Target, an RTX toxin-activating lysine-acyltransferase from Pseudomonadota: MVTLDYYASTGFALELLAQSPYHKQHKLGDYFRTEILPALWANQARFYVTEEGMPTAMVTWAWLNEDVEKDIHATGRALTGEEWKCGDRLFFNDWITPYNNIREVVHDMTHNIFPDEKATGLRRNSDGSIRRVNRWSGINVRRIEKEAVA

Starting minibinder: MALIEQAREFMERAEGMTEDEVLAAIGLDDEELDEAERIIGSVLAYYEDLSNDEIAEKIKERLKDDPEMARKVVFLFVYALTTGNPGYGLEIQ

Predicted structure:
């Protein structure tokens, strides 16, 4: 039996997807089942909410093993349910920010949530194919790397 | 009208376009897109505390000798903000 927190999370995700022009090309049911619900069940999602209780953003992530990461970076395929937590390589799966607050969300992820991690993600073309692999570093990683190069 | 406001109006007109259609409408080829992303990333990394309007002004200042590229870069920046896809110039190793 699912809890009220689970249903509230699905409602927030649905509202954000409905408002996102970037996500409009997805069939909602397929996207929700494949890309949203597994993250919610893994407890690997973060929502941003106003004082009035309105969701403004969400982000989802996975913890990949090396083989899954290589395959995802090469093919762009969707993760299976087990793959959402199968290793120690951070992967940002989706960013849903229809209210123009992506900078604040990325800042929170890199400064507060994952300041010591490296991460990857995919930038996709409109047909779903990979345009490139994006890479992020938490703030503590970036500062060390900048000092080593300088 | 400030470039960032022009970009916001463009994004209203671009509703319904695919990514490829938006990039073509901005006028970015693949080489220019790569350069624009590098510029956005460097400006954002250097000016962590600035508002989006202030970032757009820093882009314009940096590209004062190439106002067409300044327009393209500011338009791409606003597109990234609007779509919520952080890959268009967020920090990349």
């Amino acid at each position: 039996m699912v809890t009220l927190d689970y249903y509230a999370s699905t409602g927030f995700a649905l509202e954000l997807l409905a408002q996102s022009p970037y996500h409009k090309q997805h069939k909602l049911g397929d996207y929700f089942r494949t890309e949203i619900l597994p993250a919610l069940w893994a407890n690997q999602a973060r929502f941003y909410v106003t004082e009035e209780g309105m969701p403004t953003a969400m982000v989802t992530w996975a913890w990949l093993n090396e083989d899954v990461e290589k395959d995802i970076h090469a093919t762009g395929r969707a993760l299976t349910g087990e793959e959402w937590k199968c290793g120690d390589r951070l992967f940002f799966n989706d960013w849903i920010t229809p209210y123009n607050n992506i900078r604040e969300v990325v800042h929170d992820m890199t400064h507060n949530i994952f300041p010591d991690e490296k991460a990857t993600g995919l930038r996709r073309n409109s047909d779903g194919s990979i345009r490139r692999v994006n890479r992020w570093s938490g703030i503590n990683v970036r500062r060390i790397e900048k000092e080593a190069v300088a | 009208m400030a470039l960032i406001e022009q970009a916001r109006e463009f994004m209203e007109r671009a509703e319904g376009m695919t990514e490829d259609e938006v990039l073509a409408a901005i006028g970015l080829d693949d080489e220019e897109l790569d350069e624009a992303e590098r510029i956005i990333g460097s400006v954002l990394a250097y000016y962590e505390d600035l508002s989006n309007d202030e970032i757009a002004e820093k882009i314009k200042e940096r590209l004062k000798d190439d106002p067409e590229m300044a327009r393209k870069v500011v338009f791409l920046f606003v597109y990234a903000l609007t779509t919520g896809n952080p890959g268009y110039g967020l920090e990349i190793q």

All structures and binding outcomes here came from computed predictions of the complex, not from measurements.

## Candidate 1: L81Q/I92A

Against the starting binder, the first parent, L81Q/I92A was predicted to be neutral. In helix 5, glutamine still lay against target R103, as leucine had, and also reached I102. In the binder's tail, A92 traded a glancing contact with target R135 for a backbone hydrogen bond to R142. Binder Q93 gained contacts while L44 lost its packing on target R103, so gains and losses may have cancelled. The parent stayed.

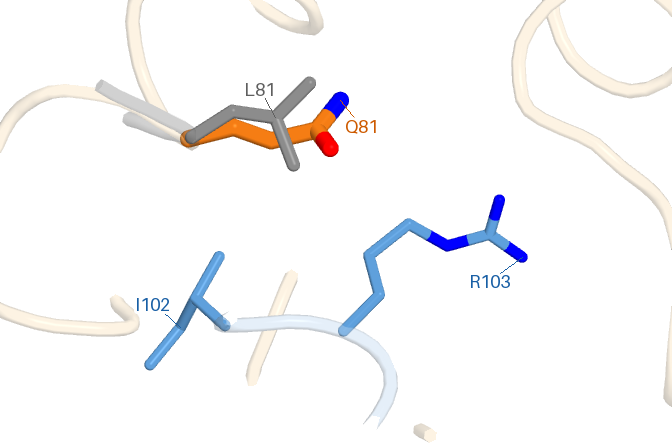
L81Q beside target I102 and R103, with the old side chain in gray, the new one in orange and target residues in blue. These views use one predicted model apiece and draw its polar contacts as dashes; only those that persist from model to model count as bonds in the text.

## Candidate 2: N52D

N52D left the modelled interaction about the same and was not kept. In helix 4, the asparagine's hydrogen bond to target R103 became a salt bridge. Aspartate is nearly the same size, and its added charge apparently offered little over the existing polar contact.

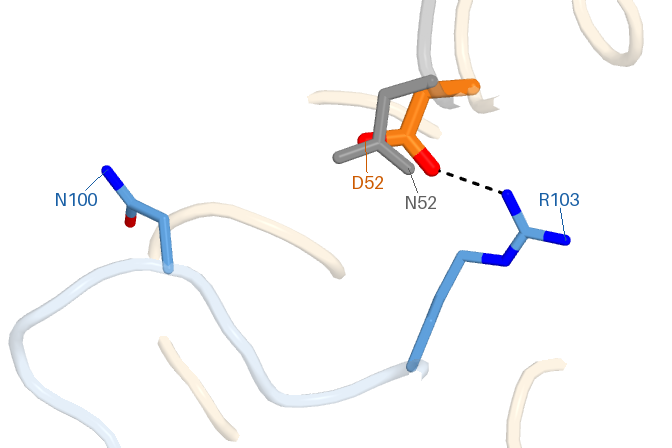
N52D with target N100 and R103.

## Candidate 3: E48D/Y88E

The loop mutations E48D/Y88E were predicted to be beneficial, and this candidate became the parent. E48 had only grazed target H111, whereas the shorter aspartate hydrogen-bonded to it. E88 preserved the tyrosine's packing against target R123 and added a salt bridge. The binder also shifted, pairing its D34 with target R132. Either mutation, or both, could have supplied the gain.

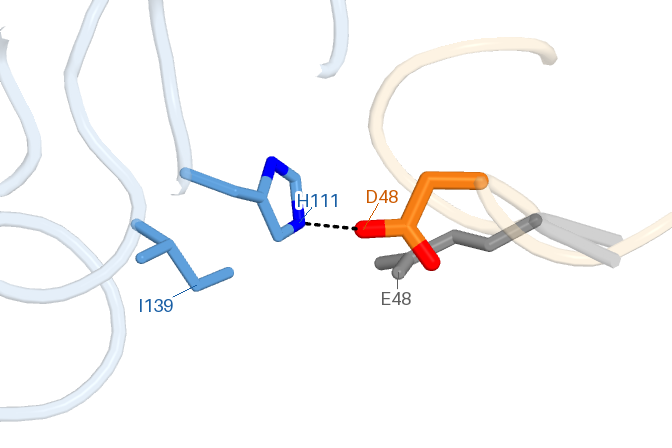
E48D near target H111 and I139.

## Candidate 4: V74A/E91S

With V74A/E91S, the modelled interaction got weaker. In the tail, E91 had formed a salt bridge with target R132 and contacted N134 and R135, while the short, uncharged serine engaged only N134. That loss is a plausible cause. Position 74 had no consistent target contact either way, though shrinking it may have disturbed packing around helix 5.

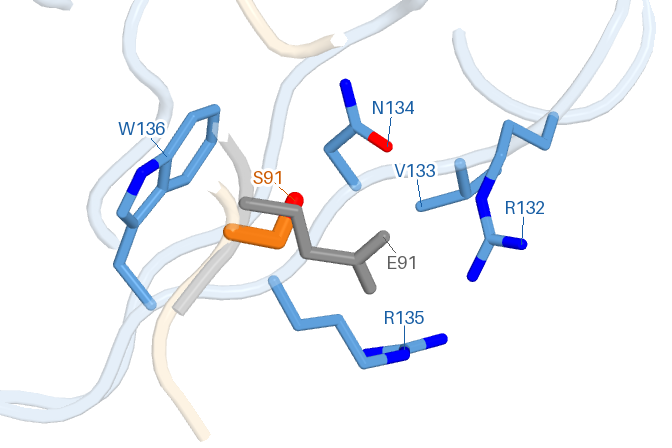
E91S alongside target R132 through W136.

## Candidate 5: N52Y/E91S

N52Y/E91S was predicted to be strongly deleterious. The mutations replaced a hydrogen-bond partner of target R103 and a salt-bridge partner of target R132, and the binder could no longer be placed reliably, so its new contacts were unknown. The milder result for V74A/E91S suggested that the bulky tyrosine added to the damage.

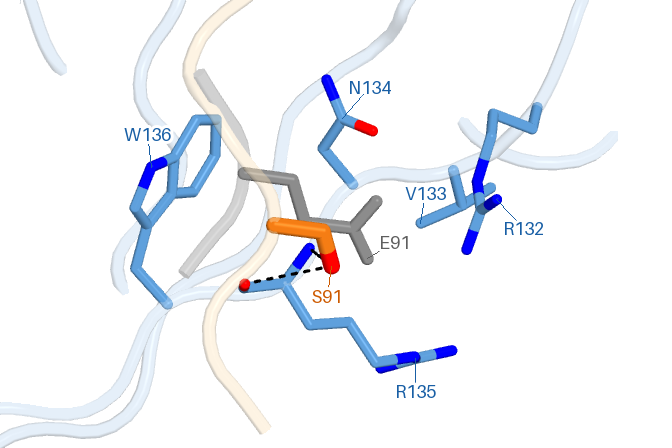
E91S and the target strand from R132 to W136.

## Candidate 6: E19W/I92W

E19W/I92W made the modelled interaction much weaker. In helix 2, W19 gave up the glutamate's salt bridge to target R123 and made little contact in return. I92 had paired its backbone with target R135 and S137, but W92 instead leaned on V106 and W136 in a shifted pose. The new hydrophobic contact apparently could not replace the lost polar ones.

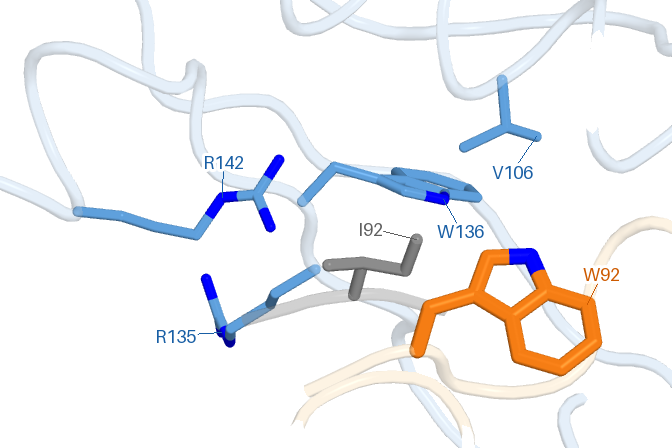
I92W among target V106, R135, W136 and R142.

## Candidate 7: S51Q/L81F/T82Y

The prediction for S51Q/L81F/T82Y was strongly deleterious. Loop position 51 remained at the fringe of target R103. In helix 5, F81 added packing on target I102, and Y82 gained a backbone hydrogen bond to N100. Further along, however, binder P86, G87 and E88 lost interactions with target H23, N134 and R123, respectively. The larger rings may have displaced that loop.

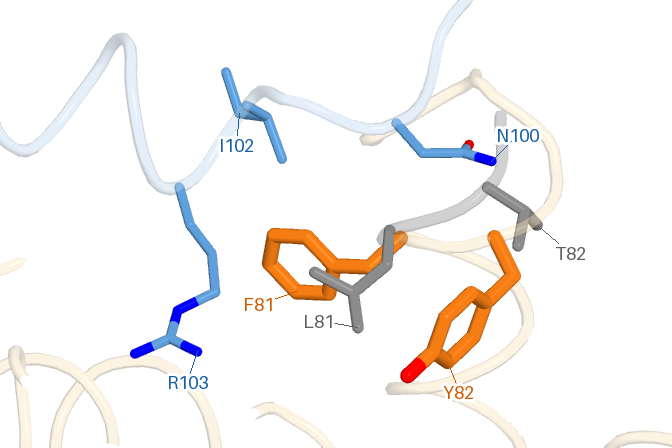
L81F/T82Y with target N100, I102 and R103.

## Candidate 8: D30A/Y46L/E88Y

D30A/Y46L/E88Y weakened the modelled interaction. In helix 3, alanine lost everything D30 had shared with target R131, including a salt bridge, while position 46 had no stable contact before or after. Y88 met target R123 through a hydrogen bond in place of a salt bridge. The pose moved, and binder D48 lost its bond to target H111. Removing acids from beside these arginines probably contributed.

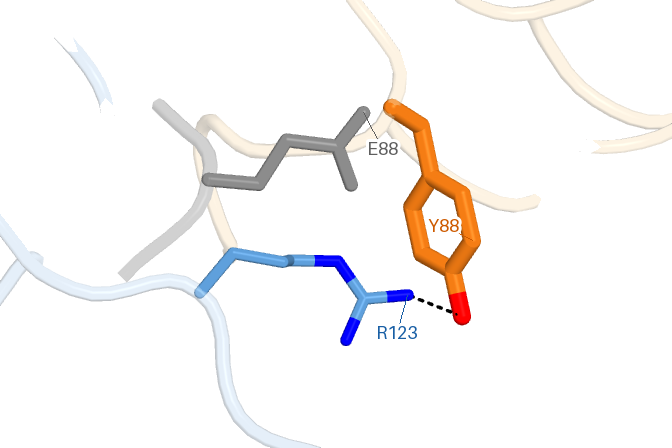
E88Y at target R123, with the old binder overlaid on the new pose.

## Candidate 9: D48T

On its own, D48T was predicted to be deleterious. Threonine only brushed target R103, H107 and H111, without the aspartate's hydrogen bond to H111, and helix 3 lost contacts with target R131. A branched, neutral side chain seemed a poor substitute for a short carboxylate in this loop.

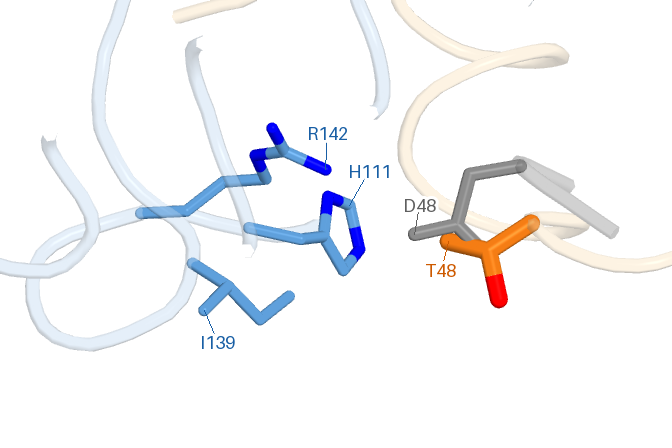
D48T near target H111, I139 and R142.

## Candidate 10: N52S

The modelled interaction got stronger with N52S, which was carried forward into the parent. Serine maintained the hydrogen bond to target R103. Nearby, binder D48 now packed on target H111 and binder D49 bonded to target H107, although contacts with target S126 and R131 were lost. The smaller side chain may have let the preceding loop settle against the target helix.

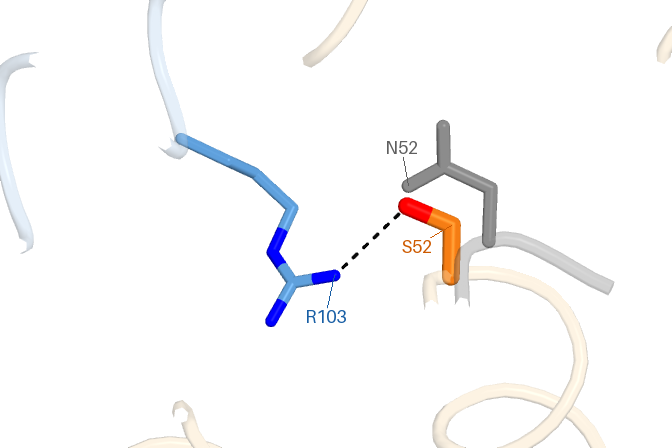
N52S beside target R103.

## Candidate 11: S52N/A80F/E88Y

S52N/A80F/E88Y was predicted to be strongly beneficial and gave the new parent. The restored N52 still hydrogen-bonded to target R103. F80, in helix 5, only skimmed target I102 and R123, while Y88 left the R123 salt bridge for light contacts around I102 and W136.

These local contacts did not explain the gain. The binder shifted, however, bringing its D20 to target S126 and adding bonds from its D30 and D34 to target R131. The aromatic rings may have favored that seating, but no mutation could be credited alone.

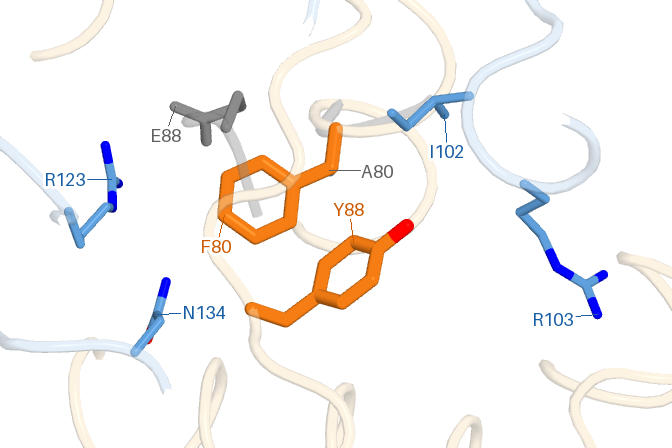
A80F/E88Y with target I102, R103, R123 and N134, the old binder overlaid on the new pose.

## Candidate 12: E37Q/E91R

After E37Q/E91R, the modelled interaction was far weaker. In helix 3, Q37 still rested on target R132 but lacked the glutamate's salt bridges to R123 and R132. R91 removed a like-charge approach to target E145 only to create another with R135. Both mutations made the binder less negative, a likely disadvantage against arginine-rich strands.

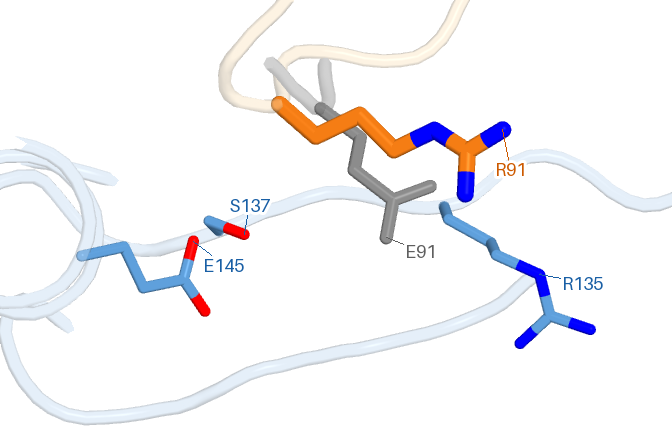
E91R near target R135, S137 and E145.

## Candidate 13: E37L/L50Y/I92M

E37L/L50Y/I92M came out as strongly deleterious in the prediction. Like glutamine, L37 retained packing on target R132 without the salt bridges. Loop residue Y50 kept the backbone bond to target R103. As the pose changed, M92 left target E145 and K146, packed on V106 and paired its backbone with R135 and S137. Losing the charge at 37, a feature shared with the previous candidate, was a likely contributor.

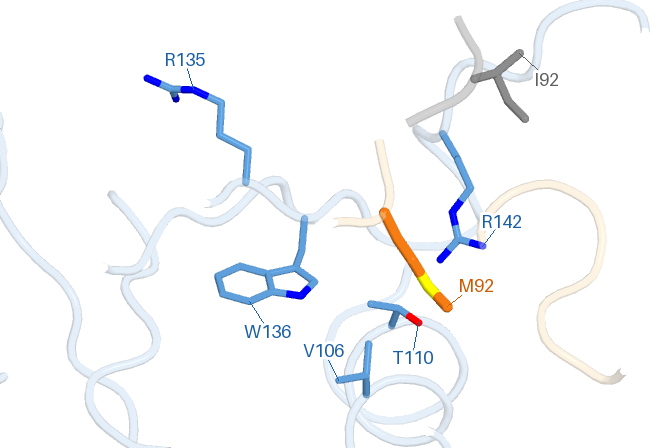
I92M with target V106, T110, R135, W136 and R142, the old binder overlaid on the new pose.

## Candidate 14: D34L/N52E/E91D

D34L/N52E/E91D sharply weakened the modelled interaction. Leucine in helix 3 could not sustain the salt bridges from D34 to target R131 and R132. E52 lost the hydrogen bond to target R103, and D91 no longer reached target R135. Charge probably mattered at 34 and length at the other sites, though their effects could not be separated.

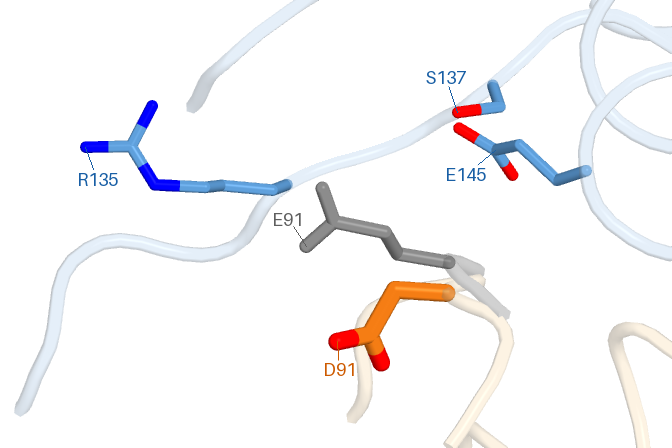
E91D near target R135, S137 and E145.

## Candidate 15: F80D

F80D was predicted to be neutral, so the parent kept its phenylalanine. Aspartate turned a marginal contact with target R123 into a salt bridge. Meanwhile, target R131 gained binder E19 and D20 as partners and lost D34. These exchanges may have balanced out, and an aromatic ring at 80 did not appear essential.

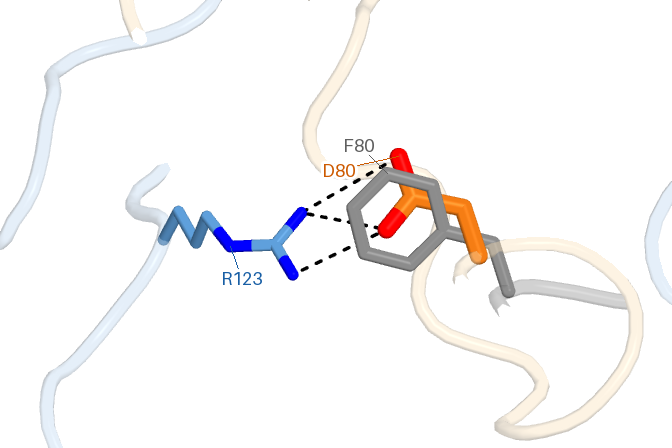
F80D beside target R123.

## Candidate 16: L81W/E91W

With L81W/E91W, the modelled interaction became much weaker. L81 had packed on target R103, whereas W81 contacted N100, and position 91 moved from target R135 to R132. Binder D48 and D49 lost contacts with target H111 and H107, and binder L90 lost its backbone pairing with target S137. The tryptophans may have been too large for the parent's fit.

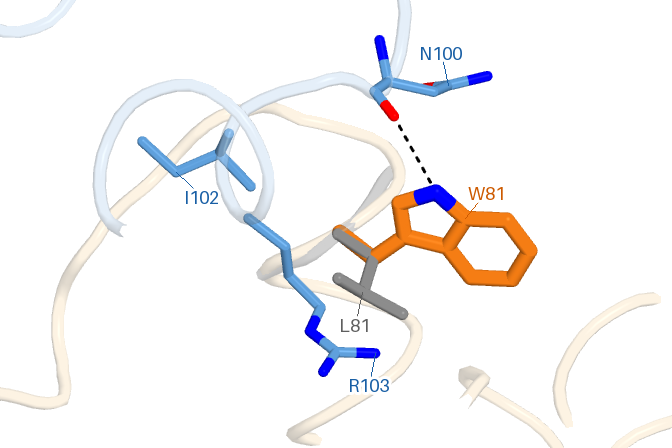
L81W with target N100, I102 and R103.

## Candidate 17: N52Y

N52Y alone was predicted to be strongly deleterious. Tyrosine lay against target R103 instead of hydrogen-bonding to it, and binder L44 and F77 both lost their packing on that arginine. The bond from binder D49 to target H107 also disappeared. The ring probably crowded a site that had accommodated asparagine, aspartate and serine.

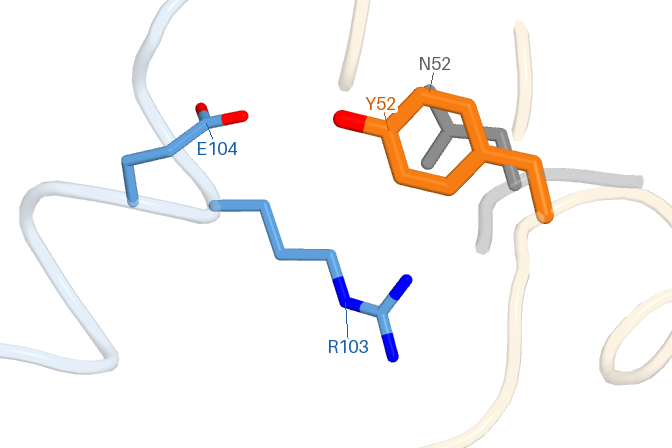
N52Y beside target R103 and E104.

## Candidate 18: D30N/Y88Q

D30N/Y88Q gave a far weaker modelled interaction. N30 still hydrogen-bonded to target R131 but could not form a salt bridge. Q88 exchanged the tyrosine's light contacts for packing on target R123 and hydrogen bonds with W95 and R124. The binder shifted, losing interactions with target T97, H107 and K146. The missing charge, the altered seating or both may have outweighed the new bonds.

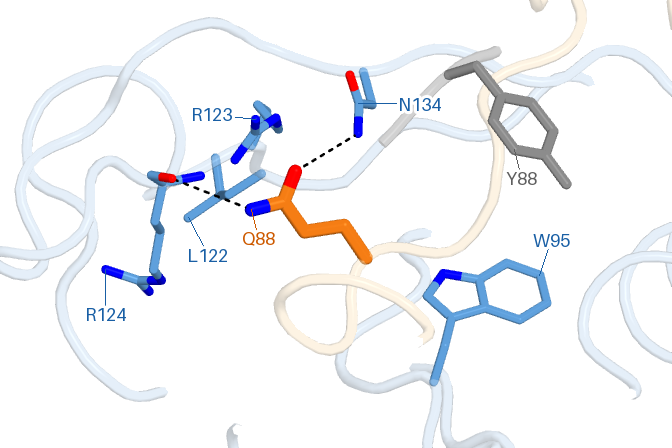
Y88Q among target W95, R123, R124 and N134, with the old binder overlaid on the new pose.

## The best design

Candidate 11 ranked highest, with a confidently modelled interface and a predicted interaction far stronger than the start's. Because positions 52 and 88 had returned to their starting residues, its net mutations were just E48D/A80F.

Final sequence: MALIEQAREFMERAEGMTEDEVLAAIGLDDEELDEAERIIGSVLAYYDDLSNDEIAEKIKERLKDDPEMARKVVFLFVYFLTTGNPGYGLEIQ

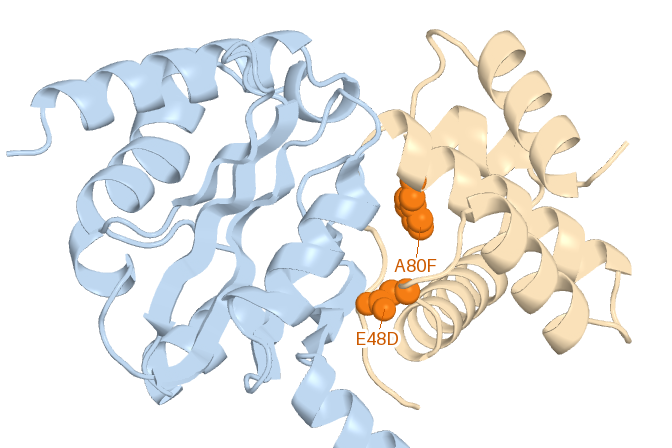
The final complex, with the target in pale blue, the binder in pale orange and the E48D/A80F side chains as orange spheres.

## What this target wants

The predictions favored acidic side chains facing the target's strand arginines: binder E19 and E37 at R123, D30 and D34 at R131, and D34 and E37 at R132. Every candidate that neutralized one of these acids fared worse, although each carried other mutations too.

Around target R103, the favored arrangement was packing from binder L44, F77 and L81, plus a small hydrogen-bonding residue at 52. Asparagine and aspartate were comparable there, and serine did better in the parent where it was tried. At binder position 48, aspartate suited target H111 better than threonine did.

Toward the tail, the best model placed binder P86 against target W95 and I102, and paired the backbone of binder L90 with target R135 and S137. It retained Y88, E91 and I92, whose individual contributions were never isolated. Position 80 accepted either phenylalanine or aspartate.

The predictions argued most directly against tyrosine at 52 and threonine at 48. They also disfavored combinations that replaced E91 or put large aromatics at 81 or 92. A new local contact often came with losses elsewhere, so they favored keeping the acidic helices, the pocket around target R103 and the tail all engaged together.